User: What is the target, and where is its site?

Advisor: It is a CpcD-like domain-containing protein from Nostocales, possibly just one domain. The site combines a helical surface, a strand and the loop leading into that strand. Every structure and outcome here is computed, with no experimental confirmation.

User: The binder is a nanobody, numbered sequentially along its chain.

Target: MTYLQALAEFFAWTFPWWGVCHLSFEPSSRTIYIHCQTPGRREAILKNATAIANLDIGVDRFIIIQPGYSDITIPHISRNTSF

Starting binder: EVQLQASGGGLVQAGGSLRLSCAASGRTDSILTSAWFRQAPGKEREFVTAINSYGGSTSYTDSVKGRFTISRDNAKNTVYLEMNSLKPEDTAVYYCATASFYINGPRIPPSEFDYWGQGTQVTVSS

The two are predicted to dock like this:
Amino acid sequence: MTYLQALAEFFAWTFPWWGVCHLSFEPSSRTIYIHCQTPGRREAILKNATAIANLDIGVDRFIIIQPGYSDITIPHISRNTSF
Amino acid sequence: EVQLQASGGGLVQAGGSLRLSCAASGRTDSILTSAWFRQAPGKEREFVTAINSYGGSTSYTDSVKGRFTISRDNAKNTVYLEMNSLKPEDTAVYYCATASFYINGPRIPPSEFDYWGQGTQVTVSS
């Protein structure tokens, strides 16, 4: 199982509303790209942006790409922030 | 939960200026993007501008580029919209909104924003 296949399965398991989205990973920028083909799926992802931001999977950000809409960046935010 | 209060609207002559404010309270640490939308009578609510909280990058709809400036005062949890060279077509209720993600351009539907203020009226007379 490749990293991207494992990640896609993780997303589908973690977010039951997750539709068919293609993932790609850019190691130099530590970025996962989420390619969505339907507007409803994009909206569902964005309604859960905080949960995605808190994923501790070794990346710095997620970029949501959908034709016809501007890109969205969900940054990784550590849950263990200093108090 | 975030509460937003927009203010600063009013009546102004074409060519004039206004500054809108959007004060945020509640869970303001969750705000990654603040945006202004506007809704003219008989029209759909449309994106105007947004500012991302870190890095301060901005997006503007084409019709306001060069005339409007968005800025943020993190200490006051307040976002401003400086509107210059106002035109009658800028007449609308202006709404501020916030999101838990960054945006990289103006083509963002209003349904994707989490929290909304009640709006402030801007009227530009010819």

How do they meet?

Advisor: Mostly through the binder's CDR3, which runs along target residues Y69 to P75 and reaches the helix at R42 and L46. This design is the first template, the best so far, on which each step builds. Replacements are always in the binder.

User: What about S to L at position 100 and N to Y at 104?

Advisor: Predicted binding is greatly reduced. S100 only grazes the target's helix, while N104 hydrogen-bonds to target D71 and T73. The variant has no reliable pose, so its contacts are unknown.

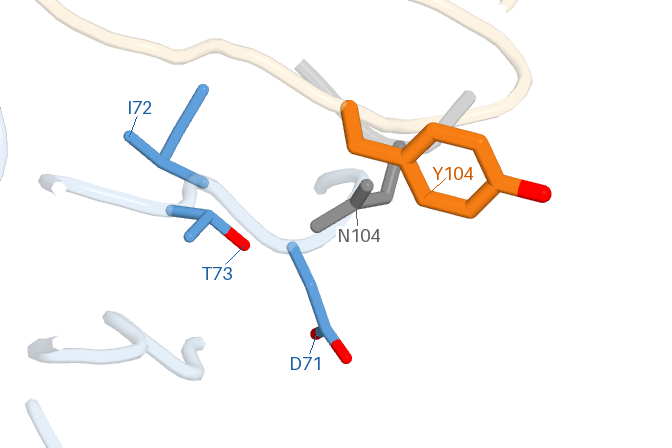
N to Y at 104 near target D71, I72 and T73, overlaid on the template's pose, with the old side chain gray, the new orange and the target blue. Dashes in these pictures mark polar contacts in a single prediction; the text counts only contacts that most of the models share.

User: D to S at 29, F to L at 101, N to D at 104 and P to I at 106?

Advisor: This is expected to be a much weaker binder, with no dependable pose. F101 rests on target L46 and I72, which leucine may cover less well. D104 could also repel target D71.

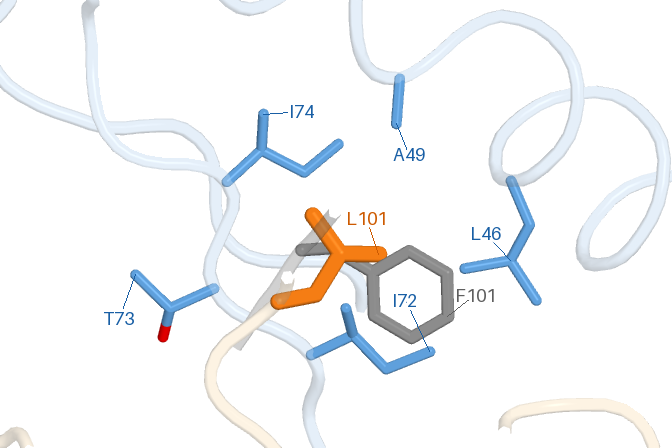
F to L at 101, with target L46, A49, I72 and I74.

User: F to V at 101, P to I at 106, R to P at 107 and F to M at 113?

Advisor: The set is predicted to weaken binding sharply, leaving placement uncertain. R107 pairs its backbone with target S70, and proline has no amide hydrogen to donate. Valine also removes the ring at 101.

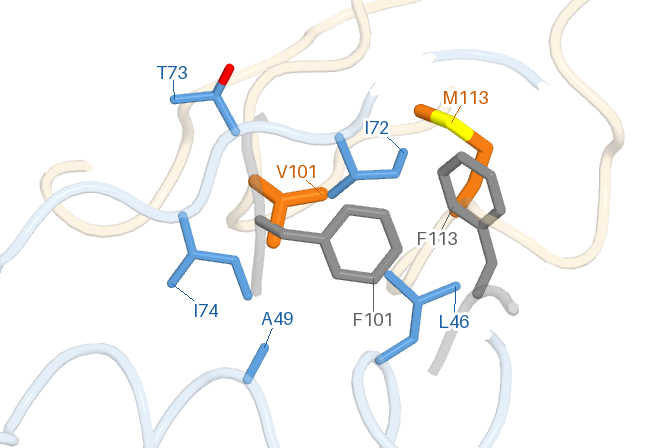
F to V at 101 and F to M at 113, with target L46, I72 and I74.

User: E to D at 112 and D to N at 114?

Advisor: Predicted binding is improved, and this becomes the template. The shorter D112 keeps the salt bridge to target R42, and N114 now brushes target L46. F101 gains target I74 and S111 gains target E43, while N104 loses its bond to target T73 and I108 leaves target I72. The loop seems to resettle, though neither replacement can be credited alone.

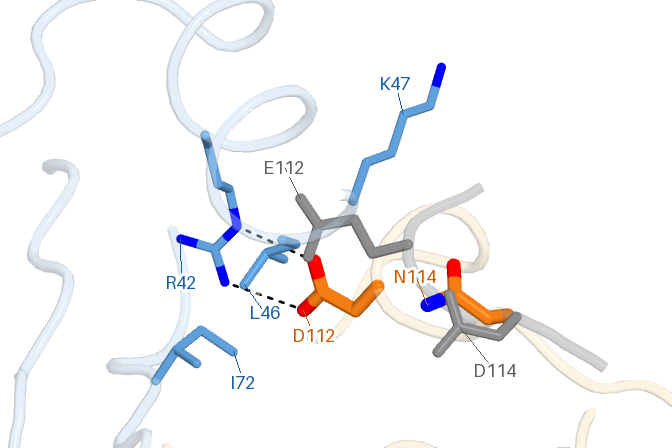
E to D at 112 and D to N at 114, with target R42 and L46.

User: F to M at 101 and D to N at 112?

Advisor: It badly underperforms in silico and finds no convincing pose. Methionine replaces a ring seated on target L46, A49, I72 and I74, and neutral asparagine cannot form the salt bridge to target R42. Either could matter.

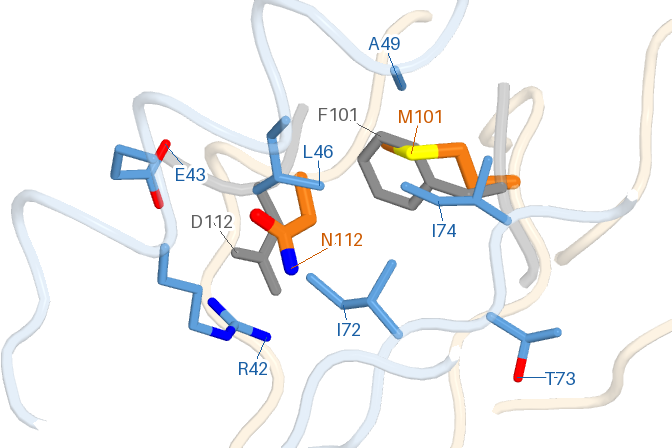
F to M at 101 and D to N at 112, with target R42, L46 and I72.

User: F to W at 101, N to T at 104, G to Y at 105 and S to H at 111?

Advisor: Predicted binding is strongly reduced. Yet W101 covers the same hydrophobic patch, T104 still pairs with target D71, and H111 still meets target E43. Y105 makes no lasting contact, and D112 shifts from target L46 to I72. These small differences don't explain the drop.

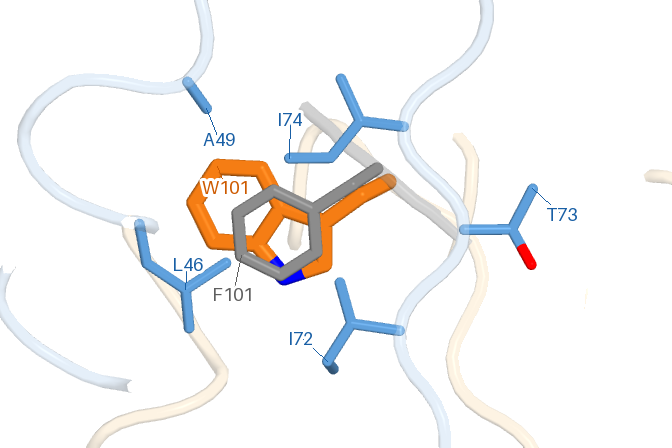
F to W at 101, with target L46, A49, I72 and I74.

User: S to A at 100 and G to Y at 105?

Advisor: The pair is predicted to weaken binding greatly, with no settled pose. Both original residues only skim the target, at A49 and S70 respectively. Glycine may permit a turn that tyrosine strains.

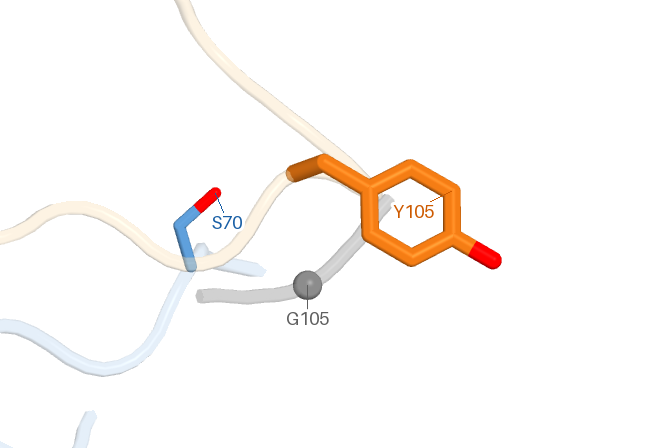
G to Y at 105, with target S70.

User: F to V at 101, Y to F at 102, I to L at 103 and R to N at 107?

Advisor: This is expected to be a far weaker binder. In the template, these residues line the target from Y69 to P75. No trustworthy pose emerges, perhaps because valine underfills the patch beneath 101 while its neighbors also change.

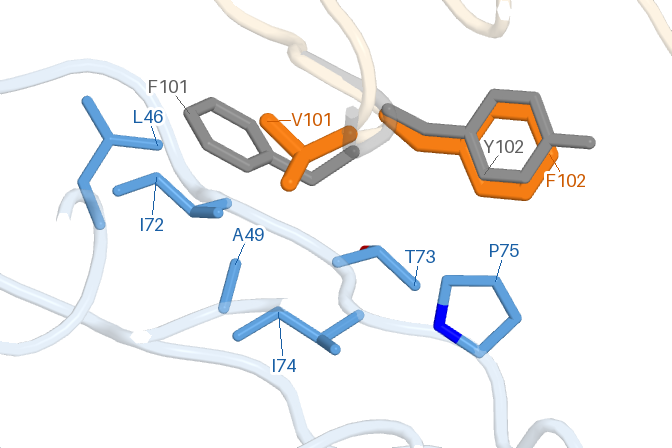
F to V at 101 and Y to F at 102, with target L46, I72, T73 and P75.

User: F to L at 101, I to L at 103, I to Y at 108 and D to S at 112?

Advisor: It underperforms by a wide margin in silico and cannot be placed reliably. Both the ring against target L46 and the charge facing target R42 are gone, plausibly loosening the hold on the helix.

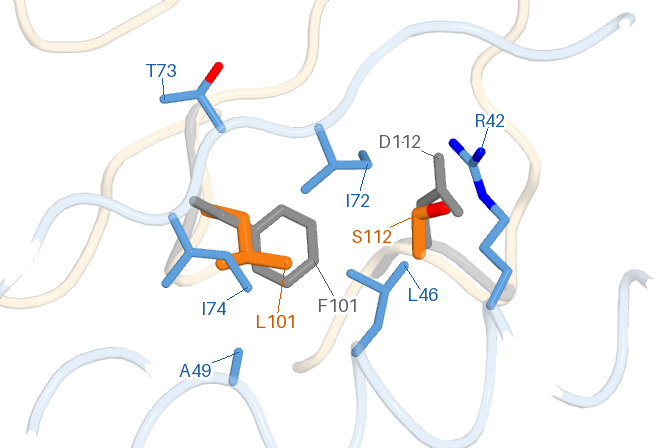
F to L at 101 and D to S at 112, overlaid on the template's pose, with target R42, L46 and I72.

User: S to A at 100, Y to K at 102, I to L at 103 and D to E at 112?

Advisor: Predicted binding is heavily reduced, and the pose is unresolved. Glutamate at 112 reached target R42 in the starting design, so suspicion falls more on losing Y102's ring against target T73 and P75, or I103's fit against target I72.

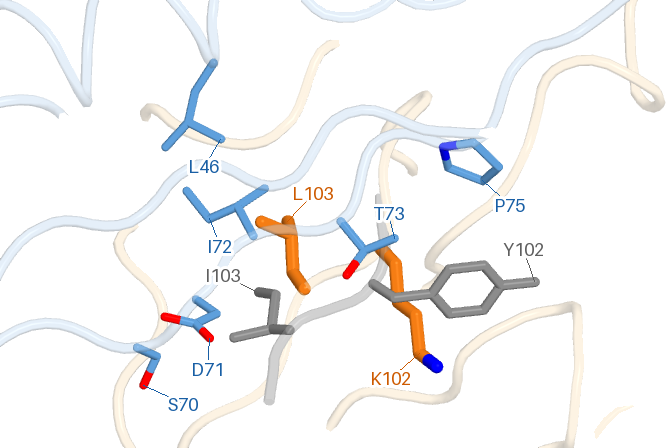
Y to K at 102 and I to L at 103, with target I72, T73 and P75.

User: L to I at 32, Y to F at 102, I to T at 103 and P to E at 109?

Advisor: Together they are predicted to weaken binding severely, without a clear pose. L32 and Y102 lie against target P75, I103 against I72, and P109 against Y69. Polar threonine may suit target I72 poorly.

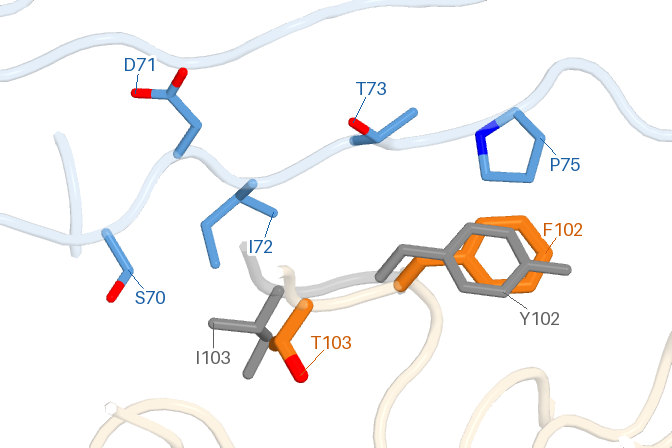
Y to F at 102 and I to T at 103, with target I72, T73 and P75.

User: R to L at 107 and D to Q at 112?

Advisor: The variant is expected to be a much weaker binder and has no firm pose. Leucine could in principle keep R107's backbone bonds to target S70, but glutamine lacks the charge that pairs with target R42.

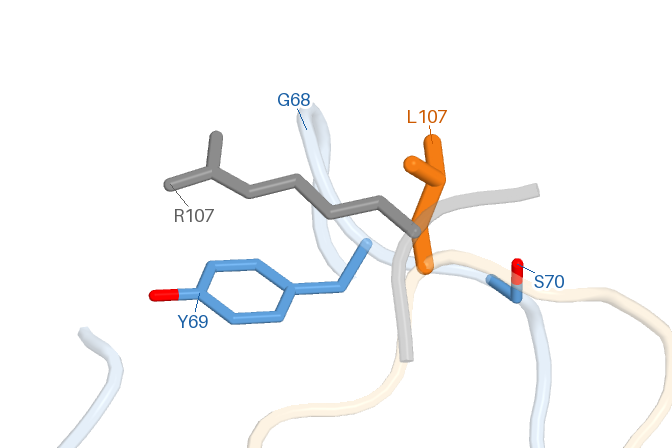
R to L at 107, with target G68, Y69 and S70.

User: Y to I at 102, N to T at 104, G to N at 105 and I to T at 108?

Advisor: It greatly underperforms in silico, with no credible pose. Y102 and N104 pair backbones with target T73 and D71. Losing the ring at 102 or the flexibility at 105 might disturb that alignment.

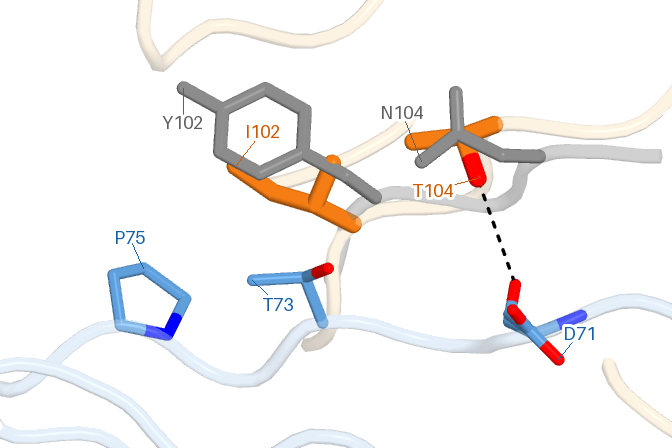
Y to I at 102 and N to T at 104, with target D71, T73 and P75.

User: F to T at 101 and S to D at 111?

Advisor: Predicted binding is sharply reduced, and no pose is well supported. Threonine is small and polar for the hydrophobic patch under F101, and aspartate brings a like charge toward target E43, which S111 touches.

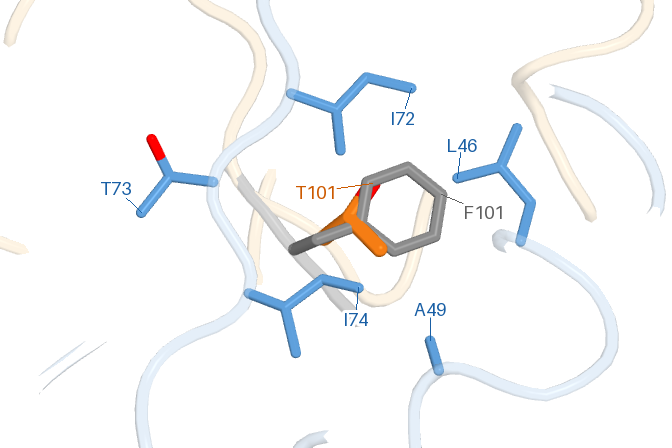
F to T at 101, with target L46, A49, I72 and I74.

User: P to I at 106, R to K at 107, P to E at 109 and S to W at 111?

Advisor: These are predicted to weaken binding greatly. Still, K107 keeps the bonds to target S70, I106 adds one, E109 stays on target Y69, and W111 stays on target E43. The contacts don't account for the loss.

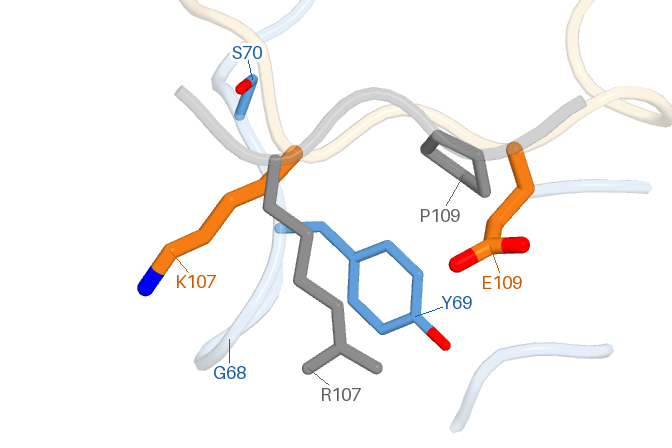
R to K at 107 and P to E at 109, with target G68, Y69 and S70.

User: L to F at 32, Y to M at 102, I to M at 103 and S to N at 111?

Advisor: This is expected to be a far weaker binder. M102 keeps its backbone bond but stops packing on target T73 and P75. M103 leaves target I72, F101 loses target I74, and N111 loses target E43. F32 reaches target I77 and N104 regains target T73, apparently too little to offset the lost packing.

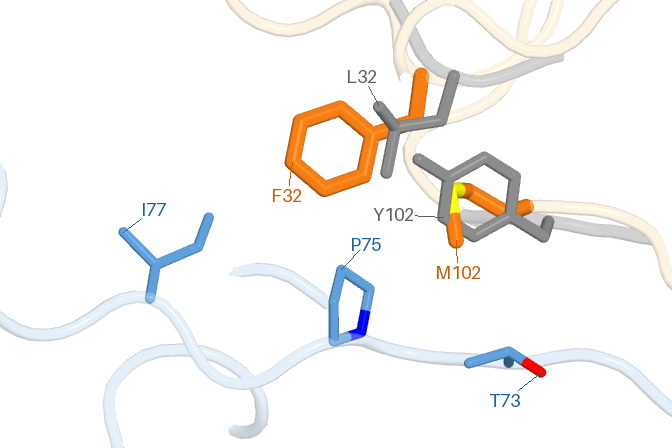
Y to M at 102 and L to F at 32, with target T73, P75 and I77.

User: S to R at 100, F to Y at 101, N to R at 104 and P to L at 109?

Advisor: It outperforms the template in silico and takes its place. Y101 keeps a phenylalanine-like ring on the same patch, R104 preserves the backbone bond to target D71, and L109 lies on target Y69. R100 only grazes the helix. I108's backbone gains a bond to target S70, while S111 and D112 lose packing on target E43 and L46. The arginines may complement the target's acidic residues, but neither forms a salt bridge, and no replacement is isolated.

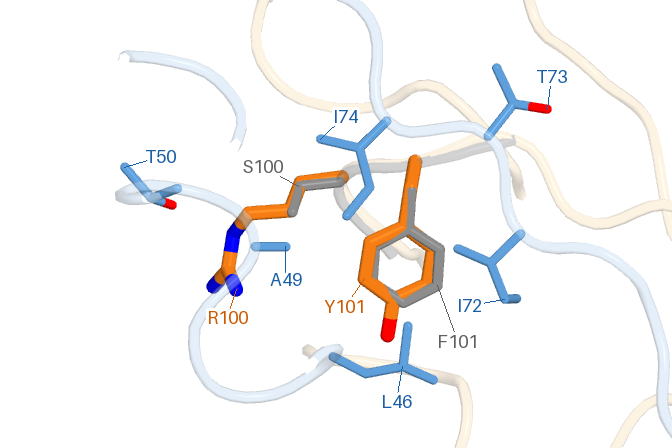
F to Y at 101 and S to R at 100, with target L46, A49, T50, I72 and I74.

User: R to H at 104 and D to K at 112?

Advisor: Predicted binding is greatly reduced, with no reliable pose. R104's contact with target D71 uses backbone atoms that histidine shares. The likelier culprit is lysine, which puts a positive charge opposite target R42.

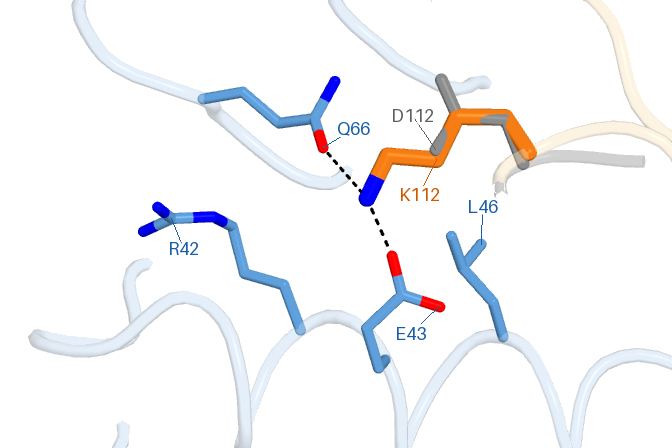
D to K at 112, with target R42, E43 and L46.

User: D to S at 29 and R to G at 107?

Advisor: Predicted binding is essentially unchanged, so the template stays. Position 29 has no steady contact either way. G107 gives up arginine's contacts with target G68 and Y69 and its bonds to S70. I108 also loses its bond to target S70, while D112 gains one. R107 therefore looks dispensable here.

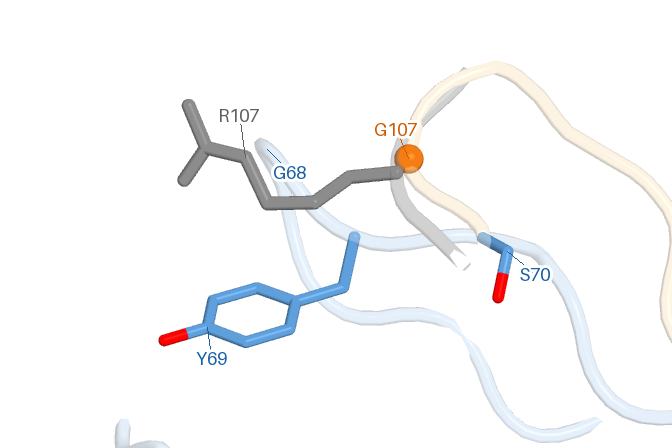
R to G at 107, with target G68, Y69 and S70.

User: Which design is best overall?

Advisor: The one carrying R100, Y101, R104, L109, D112 and N114. It is expected to be a much stronger binder than the start, with moderate confidence in the modelled interface.

Final binder: EVQLQASGGGLVQAGGSLRLSCAASGRTDSILTSAWFRQAPGKEREFVTAINSYGGSTSYTDSVKGRFTISRDNAKNTVYLEMNSLKPEDTAVYYCATARYYIRGPRILPSDFNYWGQGTQVTVSS

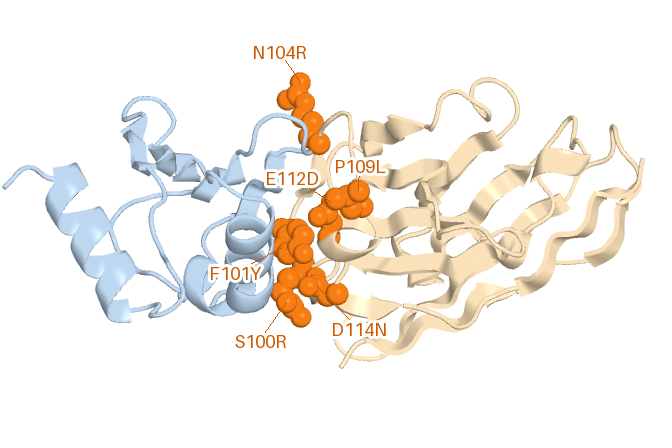
The final complex, target pale blue and binder pale orange, with side chains that differ from the start as orange spheres.

User: What does this target want from a binder?

Advisor: The predictions favor a CDR3 whose backbone pairs with target T73 and D71 through positions 102 and 104. They favor phenylalanine or tyrosine at 101 over target L46, A49, I72 and I74, and an acid at 112 facing target R42, with aspartate in the best design. Y102 and L32 cover target P75, I103 covers I72, and leucine or proline at 109 meets Y69. Position 107 can give up its contacts.

They disfavor non-aromatic residues or tryptophan at 101, a neutral or positive 112, and replacing Y102, I103 or G105. Since every step combines replacements, these preferences remain inferences.